# Designing a nanobody against a DUF4878 protein

Our target was a DUF4878 domain-containing protein from Bacteroidota.

Target: MHQKSKYFAFLIIFLILLSSCRISQKKNSPEYVSYQFLSHFQQMEFDEAAKYGTENTKMLIMFFKNIIGMMPPEKRDSIQIPEANVEIKKCYVYENSAKCTYIANEKTDTLDLLKIEGKWLVDLKKESKKAEKL

Starting nanobody, numbered sequentially along the chain: QVQLVESGGGLVQPGGSLRLSCAASGFDFSKSAMSWVRQAPGEGFEWVSSILDNGATKDGDSAKGRFTTSRDDAKNTLYLQMSNLQPEDTGVYYCATLLIGSDGGILYSWGQGTQVTVSS

A model of the two together, with the target as the first chain:
């Protein structure tokens, strides 16, 4: 009984450590960075989202944060998504650039990333894609 | 196409005043929120002020008491009246727009900026 329990506990701890290692190795990938950025941004967690962005992206996040923060609570609540609903489909990497396809709010779109000093970062364009359709 | 064109920058002495304008086109300006942001040489971006579609404003710490943000929806124009300018106010000033649709769609853009230089 005690010997089997000790081996079982060691196995569980080992599996937990392996999972943590794989998660750590994935943290610098276009897929992981895109997921983290979009999930935080969708949840209006702007300070966390900004960690995954280039300097231009940080500026845009500051802009969104300040505008959203000025809204009356009822208006802000009407546009807030209660749960993150982001799925990363595929990322295409070329040198220090990547483009990831994702689904959010049942819509498919793409996200651009740059690798700067060894880190993948989301690089939002100066203008939103929807602005080009208006 | 969305366009935001800032103007009114220039060289002024400390204590001086400037009025910046941002001409907007290509979107429904009257339903958008607008902001002024600035970037000093060698530094990151700093939020200056924002104004909602209903006219409500909020100023950043550096602008409080010295800058006034206003909008003229009939002219699709955002304004920044700056007074008592100091060398620390030197930088490129950008206007930016944000419009959030009822479907959660987001329209955002910012202009090319206008240079403000405060120097003796």
């Amino acid at each position: 009984m005690h010997q089997k329990s000790k081996y079982f506990a060691f196995l569980i701890i080992f599996l937990i450590l392996l999972s943590s290692c794989r998660i750590s190795q994935k943290k610098n990938s276009p897929e992981y960075v895109s997921y983290q950025f979009l999930s935080h941004f969708q949840q209006m967690e702007f300070d966390e989202a900004a960690k995954y962005g280039t300097e231009n992206t940080k500026m845009l996040i500051m802009f969104f944060k300040n505008i959203i923060g000025m809204m009356p609570p009822e208006k802000r609540d009407s546009i807030q998504i209660p749960e993150a609903n982001v799925e990363i489909k595929k990322c295409y990497v070329y040198e220090n650039s990547a483009k990831c396809t994702y689904i959010a709010n049942e819509k498919t779109d793409t996200l651009d990333l740059l690798k700067i000093e060894g880190k993948w970062l989301v690089d939002l364009k100066k203008e939103s894609k929807k602005a080009e359709k208006l | 196409q969305v366009q935001l064109v800032e103007s009114g920058g220039g060289l002024v002495q400390p204590g001086g005043s400037l009025r910046l304008s941002c001409a907007a086109s290509g979107f429904d300006f009257s339903k958008s929120a607008m902001s002024w942001v600035r970037q000093a040489p060698g530094e990151g971006f700093e939020w200056v002020s924002s104004i909602l579609d209903n006219g409500a404003t909020k100023d950043g710490d550096s602008a409080k008491g010295r800058f006034t943000t206003s909008r003229d929806d009939a002219k699709n124009t955002l304004y920044l009246q700056m007074s008592n300018l100091q060398p620390e106010d030197t930088g490129v000033y950008y206007c930016a727009t944000l419009l959030i649709g009822s479907d959660g769609g987001i329209l955002y853009s910012w202009g090319q900026g206008t240079q403000v230089t405060v120097s003796s």

All structures and binding effects here were computed, not measured, and could be mistaken.

## Step 1: Ser50→Arg/Leu52→Phe/Tyr108→Leu

We began with the binder's Ser50 and Leu52, in CDR2, resting against target Met70. Tyr108, in CDR3, lay against target Leu60, Phe64 and Lys126 through Ser128, hydrogen-bonding to Lys125 and Ser128.

In the prediction, these substitutions seemed to hurt binding badly, and the starting design remained the current lead. No reliable pose emerged, so crowding in CDR2 and loss of the tyrosine were only suspects.

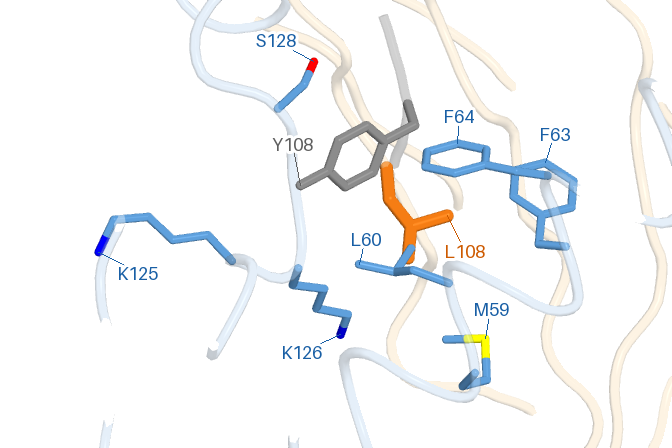
Tyr108→Leu, overlaid on the earlier pose near target Leu60, Phe64 and Lys125, with the old side chain gray, the new orange and target residues blue. Only one of the repeated predictions is pictured each time, with dashes for its possible hydrogen bonds; the text goes by what most predictions agree on, which may be fewer bonds.

## Step 2: Ile106→Tyr

The binder's Ile106, in CDR3, offered a backbone hydrogen bond to target Ser128.

With tyrosine, the complex was predicted to form more readily, and this became the current lead. The ring reached target Phe41 and Phe64, while binder Ser109 gained a hydrogen bond to target Glu127. A larger, aromatic side chain likely suited that pair of phenylalanines.

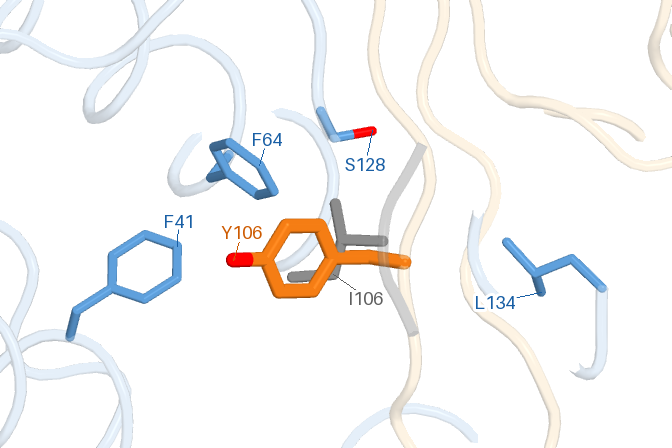
Ile106→Tyr with target Phe41, Phe64, Ser128 and Leu134.

## Step 3: Lys58→Trp/Leu99→Trp/Tyr108→Ser

The binder's Lys58, in CDR2, touched target Met70, and Leu99, in CDR3, touched target Leu134. Tyr108 still bridged the target's helix and loop.

The computed verdict was severe impairment, and the current lead stood. Without a trustworthy pose, we could not separate the added bulk from the missing tyrosine.

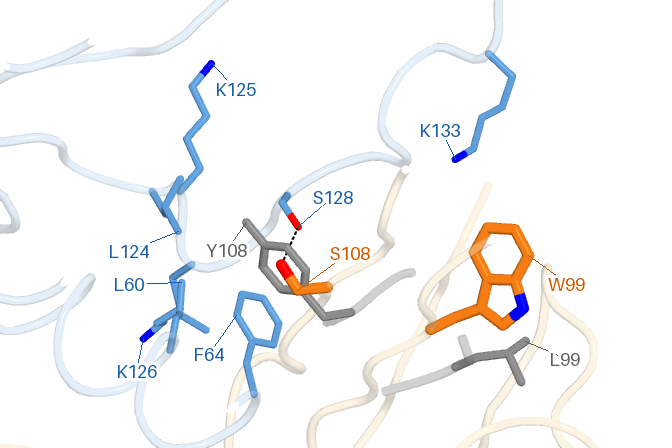
Tyr108→Ser and Leu99→Trp with target Leu60, Phe64, Lys126 and Lys133.

## Step 4: Leu52→Val

In the current lead, binder Leu52 leaned on target Ile67 and Met70.

Valine probably impaired binding, the model said, and was dropped. It kept Met70 but lost Ile67, and binder Ser50 also lost Met70. Valine is shorter and branches earlier, so it may have fitted this hydrophobic helix face less well.

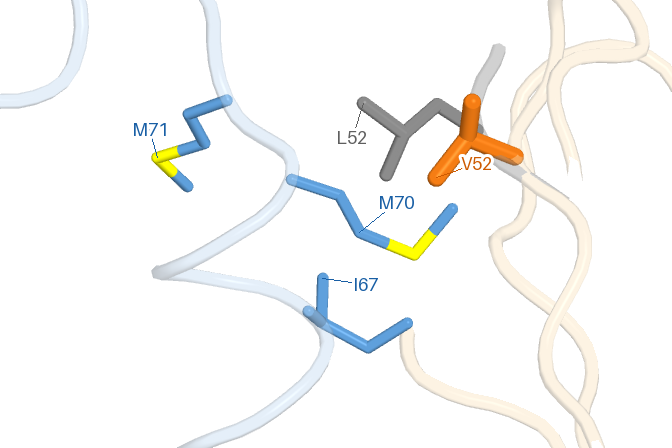
Leu52→Val with target Ile67, Met70 and Met71.

## Step 5: Leu52→Ile/Thr97→Trp/Tyr108→Gln

Here binder Leu52 and Tyr108 had the same partners as before, and Thr97, in CDR3, just grazed target Phe63.

This set seemed to hurt predicted binding greatly and was discarded. The pose moved: Ile52 kept only target Met70, Trp97 found no stable partner, and Gln108 made only glancing contacts. Binder Ser35 and Ala96 lost target Phe63. Glutamine perhaps could not replace a broad ring, though any of the three could have contributed.

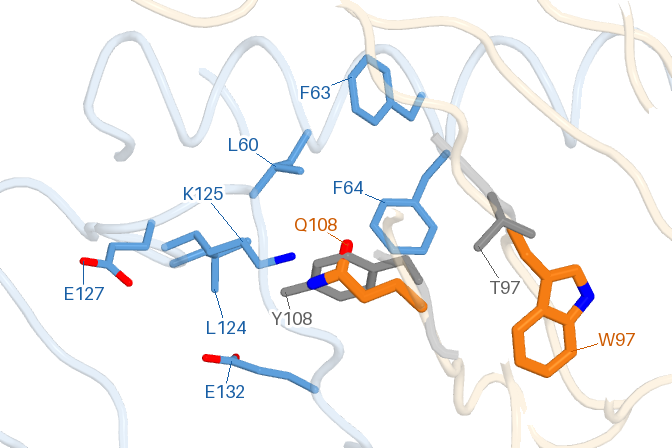
Tyr108→Gln and Thr97→Trp with target Leu60, Phe63 and Phe64.

## Step 6: Ser50→Gly/Ser102→Pro/Gly105→Ser

Binder Ser50 sat against target Met70. In CDR3, Ser102 had no lasting contact, and Gly105 brushed target Leu134.

The complex was expected to form more readily, so all three entered the current lead. The new residues themselves hardly touched the target. However, the binder's framework Trp47 gained target Phe63 and Ile67, and Lys58 hydrogen-bonded to target Asn66, although Leu52 lost Ile67. Glycine may have let the helix settle closer, or proline may have stiffened CDR3.

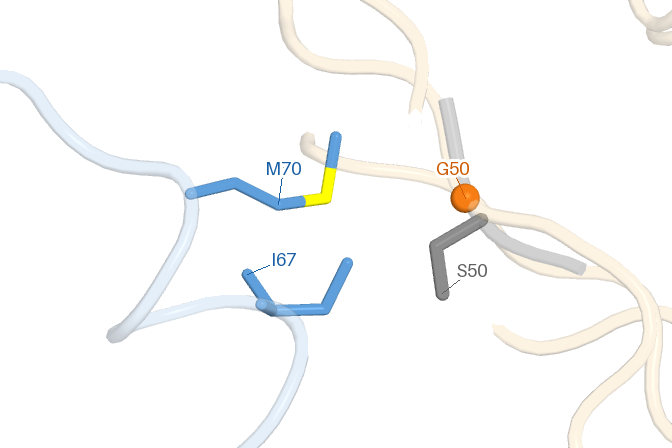
Ser50→Gly with target Ile67 and Met70.

## Step 7: Ser35→Asp/Leu52→Pro/Leu98→Val

The binder's Ser35, in CDR1, met target Phe63, and Leu52 met Met70. Leu98, in CDR3, covered target Phe63, Phe64 and Ile67.

The predicted verdict was heavy impairment, and we kept the current lead. In a shifted pose, Asp35 faced target Ile67, Pro52 retained Met70, and Val98 left Phe63 while gaining Ile68 and Met71. Placing a charge against this oily helix was one plausible cost.

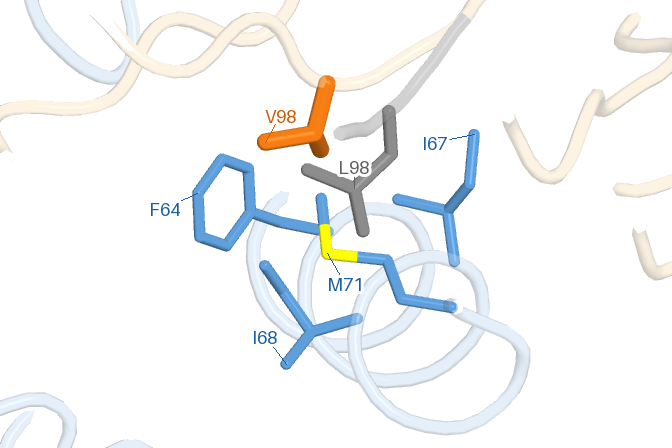
Leu98→Val, with the old binder overlaid on the new pose, near target Phe64, Ile67, Ile68 and Met71.

## Step 8: Ala33→Met/Lys58→Phe/Tyr108→Leu

Binder Ala33, in CDR1, touched target Ile67. Lys58 engaged target Asn66 and Met70, and Tyr108 held its usual place.

By the calculation, the trio probably impaired binding severely, so it was set aside. The binder repositioned, with Met33 reaching target Met71 and Phe58 losing the bond to Asn66. Leu108 touched target Phe63 and Phe64 but lost the loop. Extra hydrophobic contact apparently did not repay the lost hydrogen bonds.

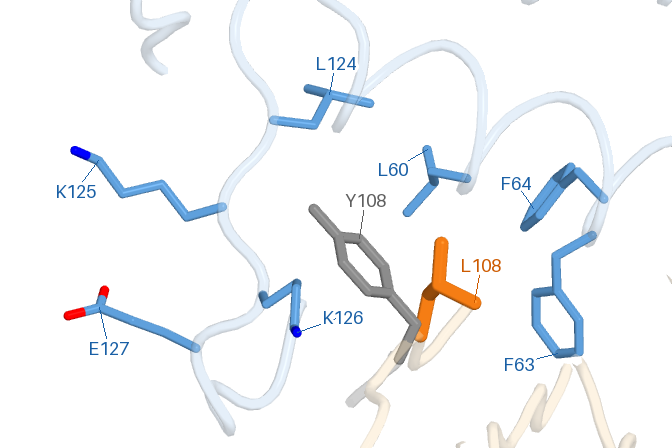
Tyr108→Leu with target Leu60, Phe63, Phe64 and Lys125.

## Step 9: Leu52→His/Asp103→Ile

Binder Leu52 rested on target Met70, while Asp103, in CDR3, had no consistent partner.

The pair seemed to hurt modelled binding and was not kept. His52 touched target Met70 and Met71, and Ile103 skimmed target Gln80 and Asn105. The contacts did not explain the decline, though polar histidine may suit methionines poorly.

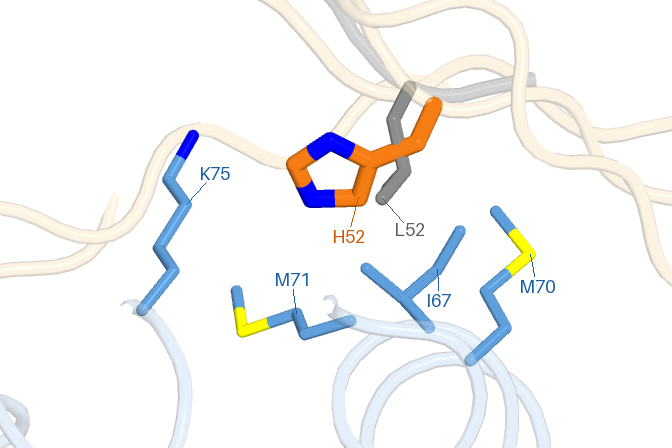
Leu52→His with target Ile67, Met70, Met71 and Lys75.

## Step 10: Thr57→Ile/Leu99→Arg

Binder Thr57, in CDR2, lightly touched target Met70, and Leu99 by now had no steady contact.

This complex was predicted to form more readily and became the current lead. Ile57 remained marginal, but Arg99 lay against target Leu134, perhaps using its long aliphatic stem. Binder Phe45, Leu52 and Ile100 gained target Asn56, Ile67 and Met71, respectively. That suggested closer seating overall, without singling out either substitution.

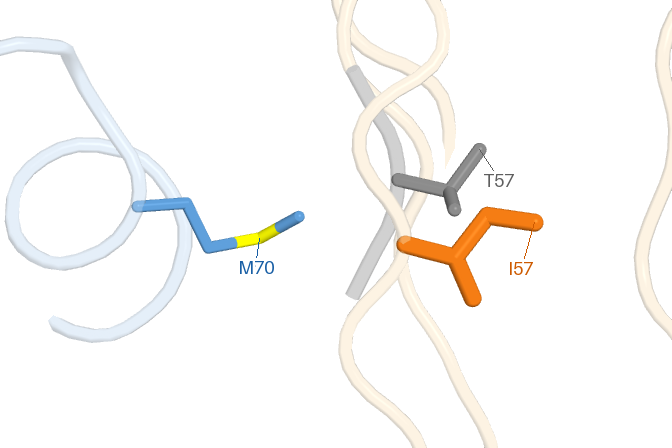
Thr57→Ile with target Met70.

## Step 11: Gly50→Lys/Ile57→Lys/Ala96→Ser

The binder's Gly50 and Ile57 both grazed target Met70, and Ala96, at the base of CDR3, touched target Phe63.

The computed verdict was a large impairment, leaving the current lead unchanged. There was no dependable pose to inspect. Lysines and a hydroxyl may have been poor company for a hydrophobic surface.

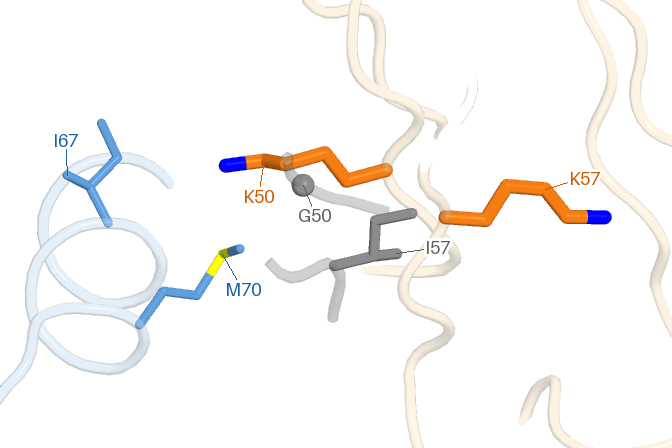
Gly50→Lys and Ile57→Lys with target Ile67 and Met70.

## Step 12: Thr97→His/Gly101→Arg/Leu107→Asp

These CDR3 residues were all peripheral. Binder Thr97 brushed target Phe63, Gly101 brushed Ile79 and Leu134, and Leu107 brushed Ser128 and Leu134.

Together, the substitutions probably improved binding, according to the model, and joined the current lead. The new side chains stayed peripheral, and binder Trp110 even lost a hydrogen bond to target Lys126. The contacts left the gain unexplained.

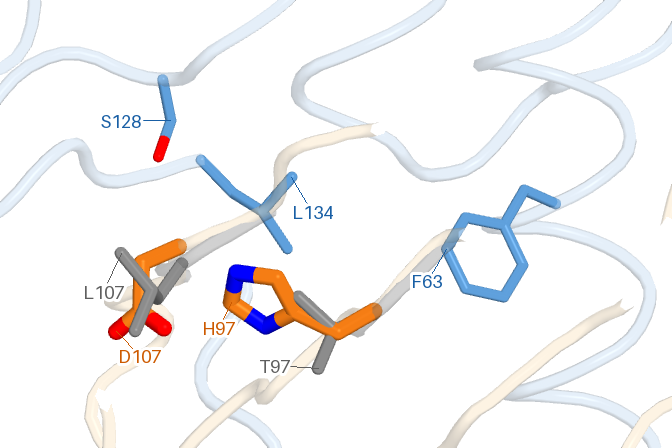
Leu107→Asp and Thr97→His with target Phe63, Ser128 and Leu134.

## Step 13: Gly50→Asp/Tyr106→Leu

Binder Gly50 was only just in contact with target Met70. Tyr106 now spanned target Phe41, Phe64, Ser128 and Glu132 through Leu134, hydrogen-bonding to Glu132.

This pair seemed to hurt predicted binding sharply and was rejected. Leu106 kept the phenylalanines but lost the target's tail. Asp50 pressed against target Ile67 and Met70, while binder Trp47 lost target Met62 and Asn66. The buried charge, the missing tyrosine or both could have been responsible.

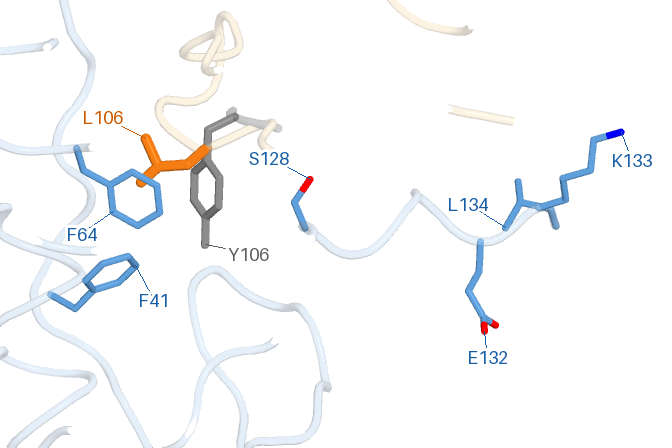
Tyr106→Leu with target Phe41, Phe64, Glu132 and Leu134.

## Step 14: Tyr108→Thr

Binder Tyr108 still linked target Leu60 and Phe64 to the loop from Lys125 through Ser128.

With threonine, the complex was expected to form less readily, so tyrosine stayed. Thr108 retained target Leu60 and a backbone bond with Ser128, but lost Phe64 and Lys125 through Glu127. This isolated substitution suggested that the ring's reach mattered, and that a hydroxyl on a short side chain could not replace it.

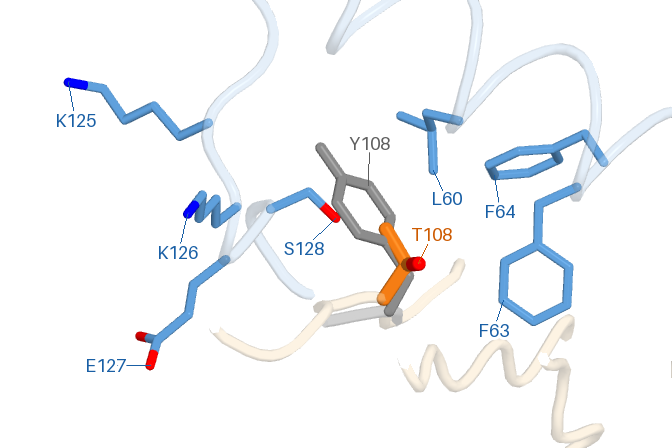
Tyr108→Thr with target Leu60, Phe64, Lys125 and Ser128.

## Step 15: Ala33→Ser/Ala96→Val/Tyr108→Leu

Binder Ala33 touched target Ile67, Ala96 touched Phe63, and Tyr108 kept its network.

The predicted verdict was severe impairment, and the current lead stayed. Ser33 retained target Ile67, but Val96 lost Phe63. Leu108 managed only target Leu60 and a backbone bond with Lys129. Binder Gly104 also lost its bond to target Leu134, suggesting a looser grip on the tail.

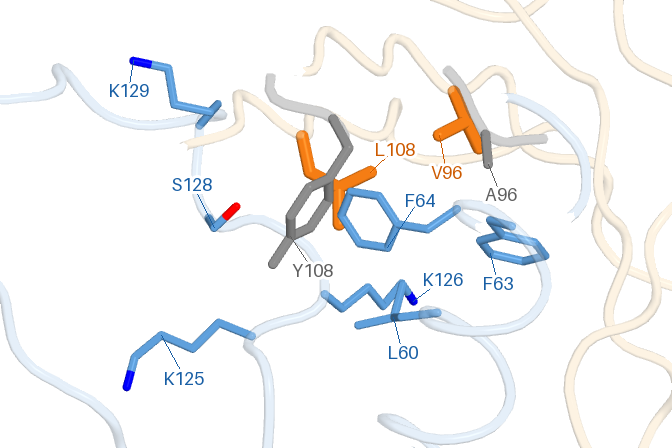
Tyr108→Leu and Ala96→Val with target Leu60, Phe63, Phe64 and Lys129.

## What this target wants

The best design came from step 12 and carried the substitutions from steps 2, 6 and 10 as well. Its interface was confidently modelled, and its predicted binding was far better than at the start.

Final nanobody: QVQLVESGGGLVQPGGSLRLSCAASGFDFSKSAMSWVRQAPGEGFEWVSGILDNGAIKDGDSAKGRFTTSRDDAKNTLYLQMSNLQPEDTGVYYCAHLRIRPDGSYDYSWGQGTQVTVSS

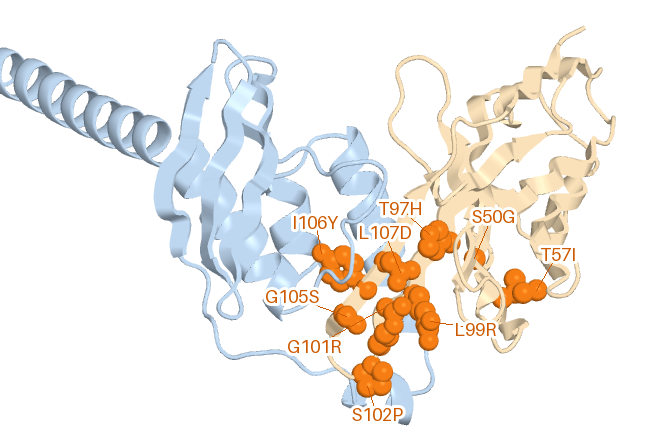
The final complex, with the target pale blue, the binder pale orange and side chains that differ from the start as orange spheres.

So what did the predictions favor? Above all, they favored tyrosines at binder positions 106 and 108, each joining hydrophobic target residues around Phe64 to hydrogen-bonding partners in the target's tail. Single substitutions supported both, and also leucine over valine at binder position 52, beside target Ile67 and Met70.

The favored design covered the target's Met59 to Met71 stretch with hydrophobic binder residues, including Phe45, Trp47, Leu98 and Ile100. It kept small residues at binder positions 33, 35, 50 and 96. At the edges, binder Lys58 hydrogen-bonded to target Asn66, and binder Asp53 formed a salt bridge with target Lys75.

The predictions argued against shrinking either tyrosine and, on evidence from combined substitutions only, against charge or bulk at binder positions 35 and 50. They tolerated new charges at the peripheral binder positions 99, 101 and 107.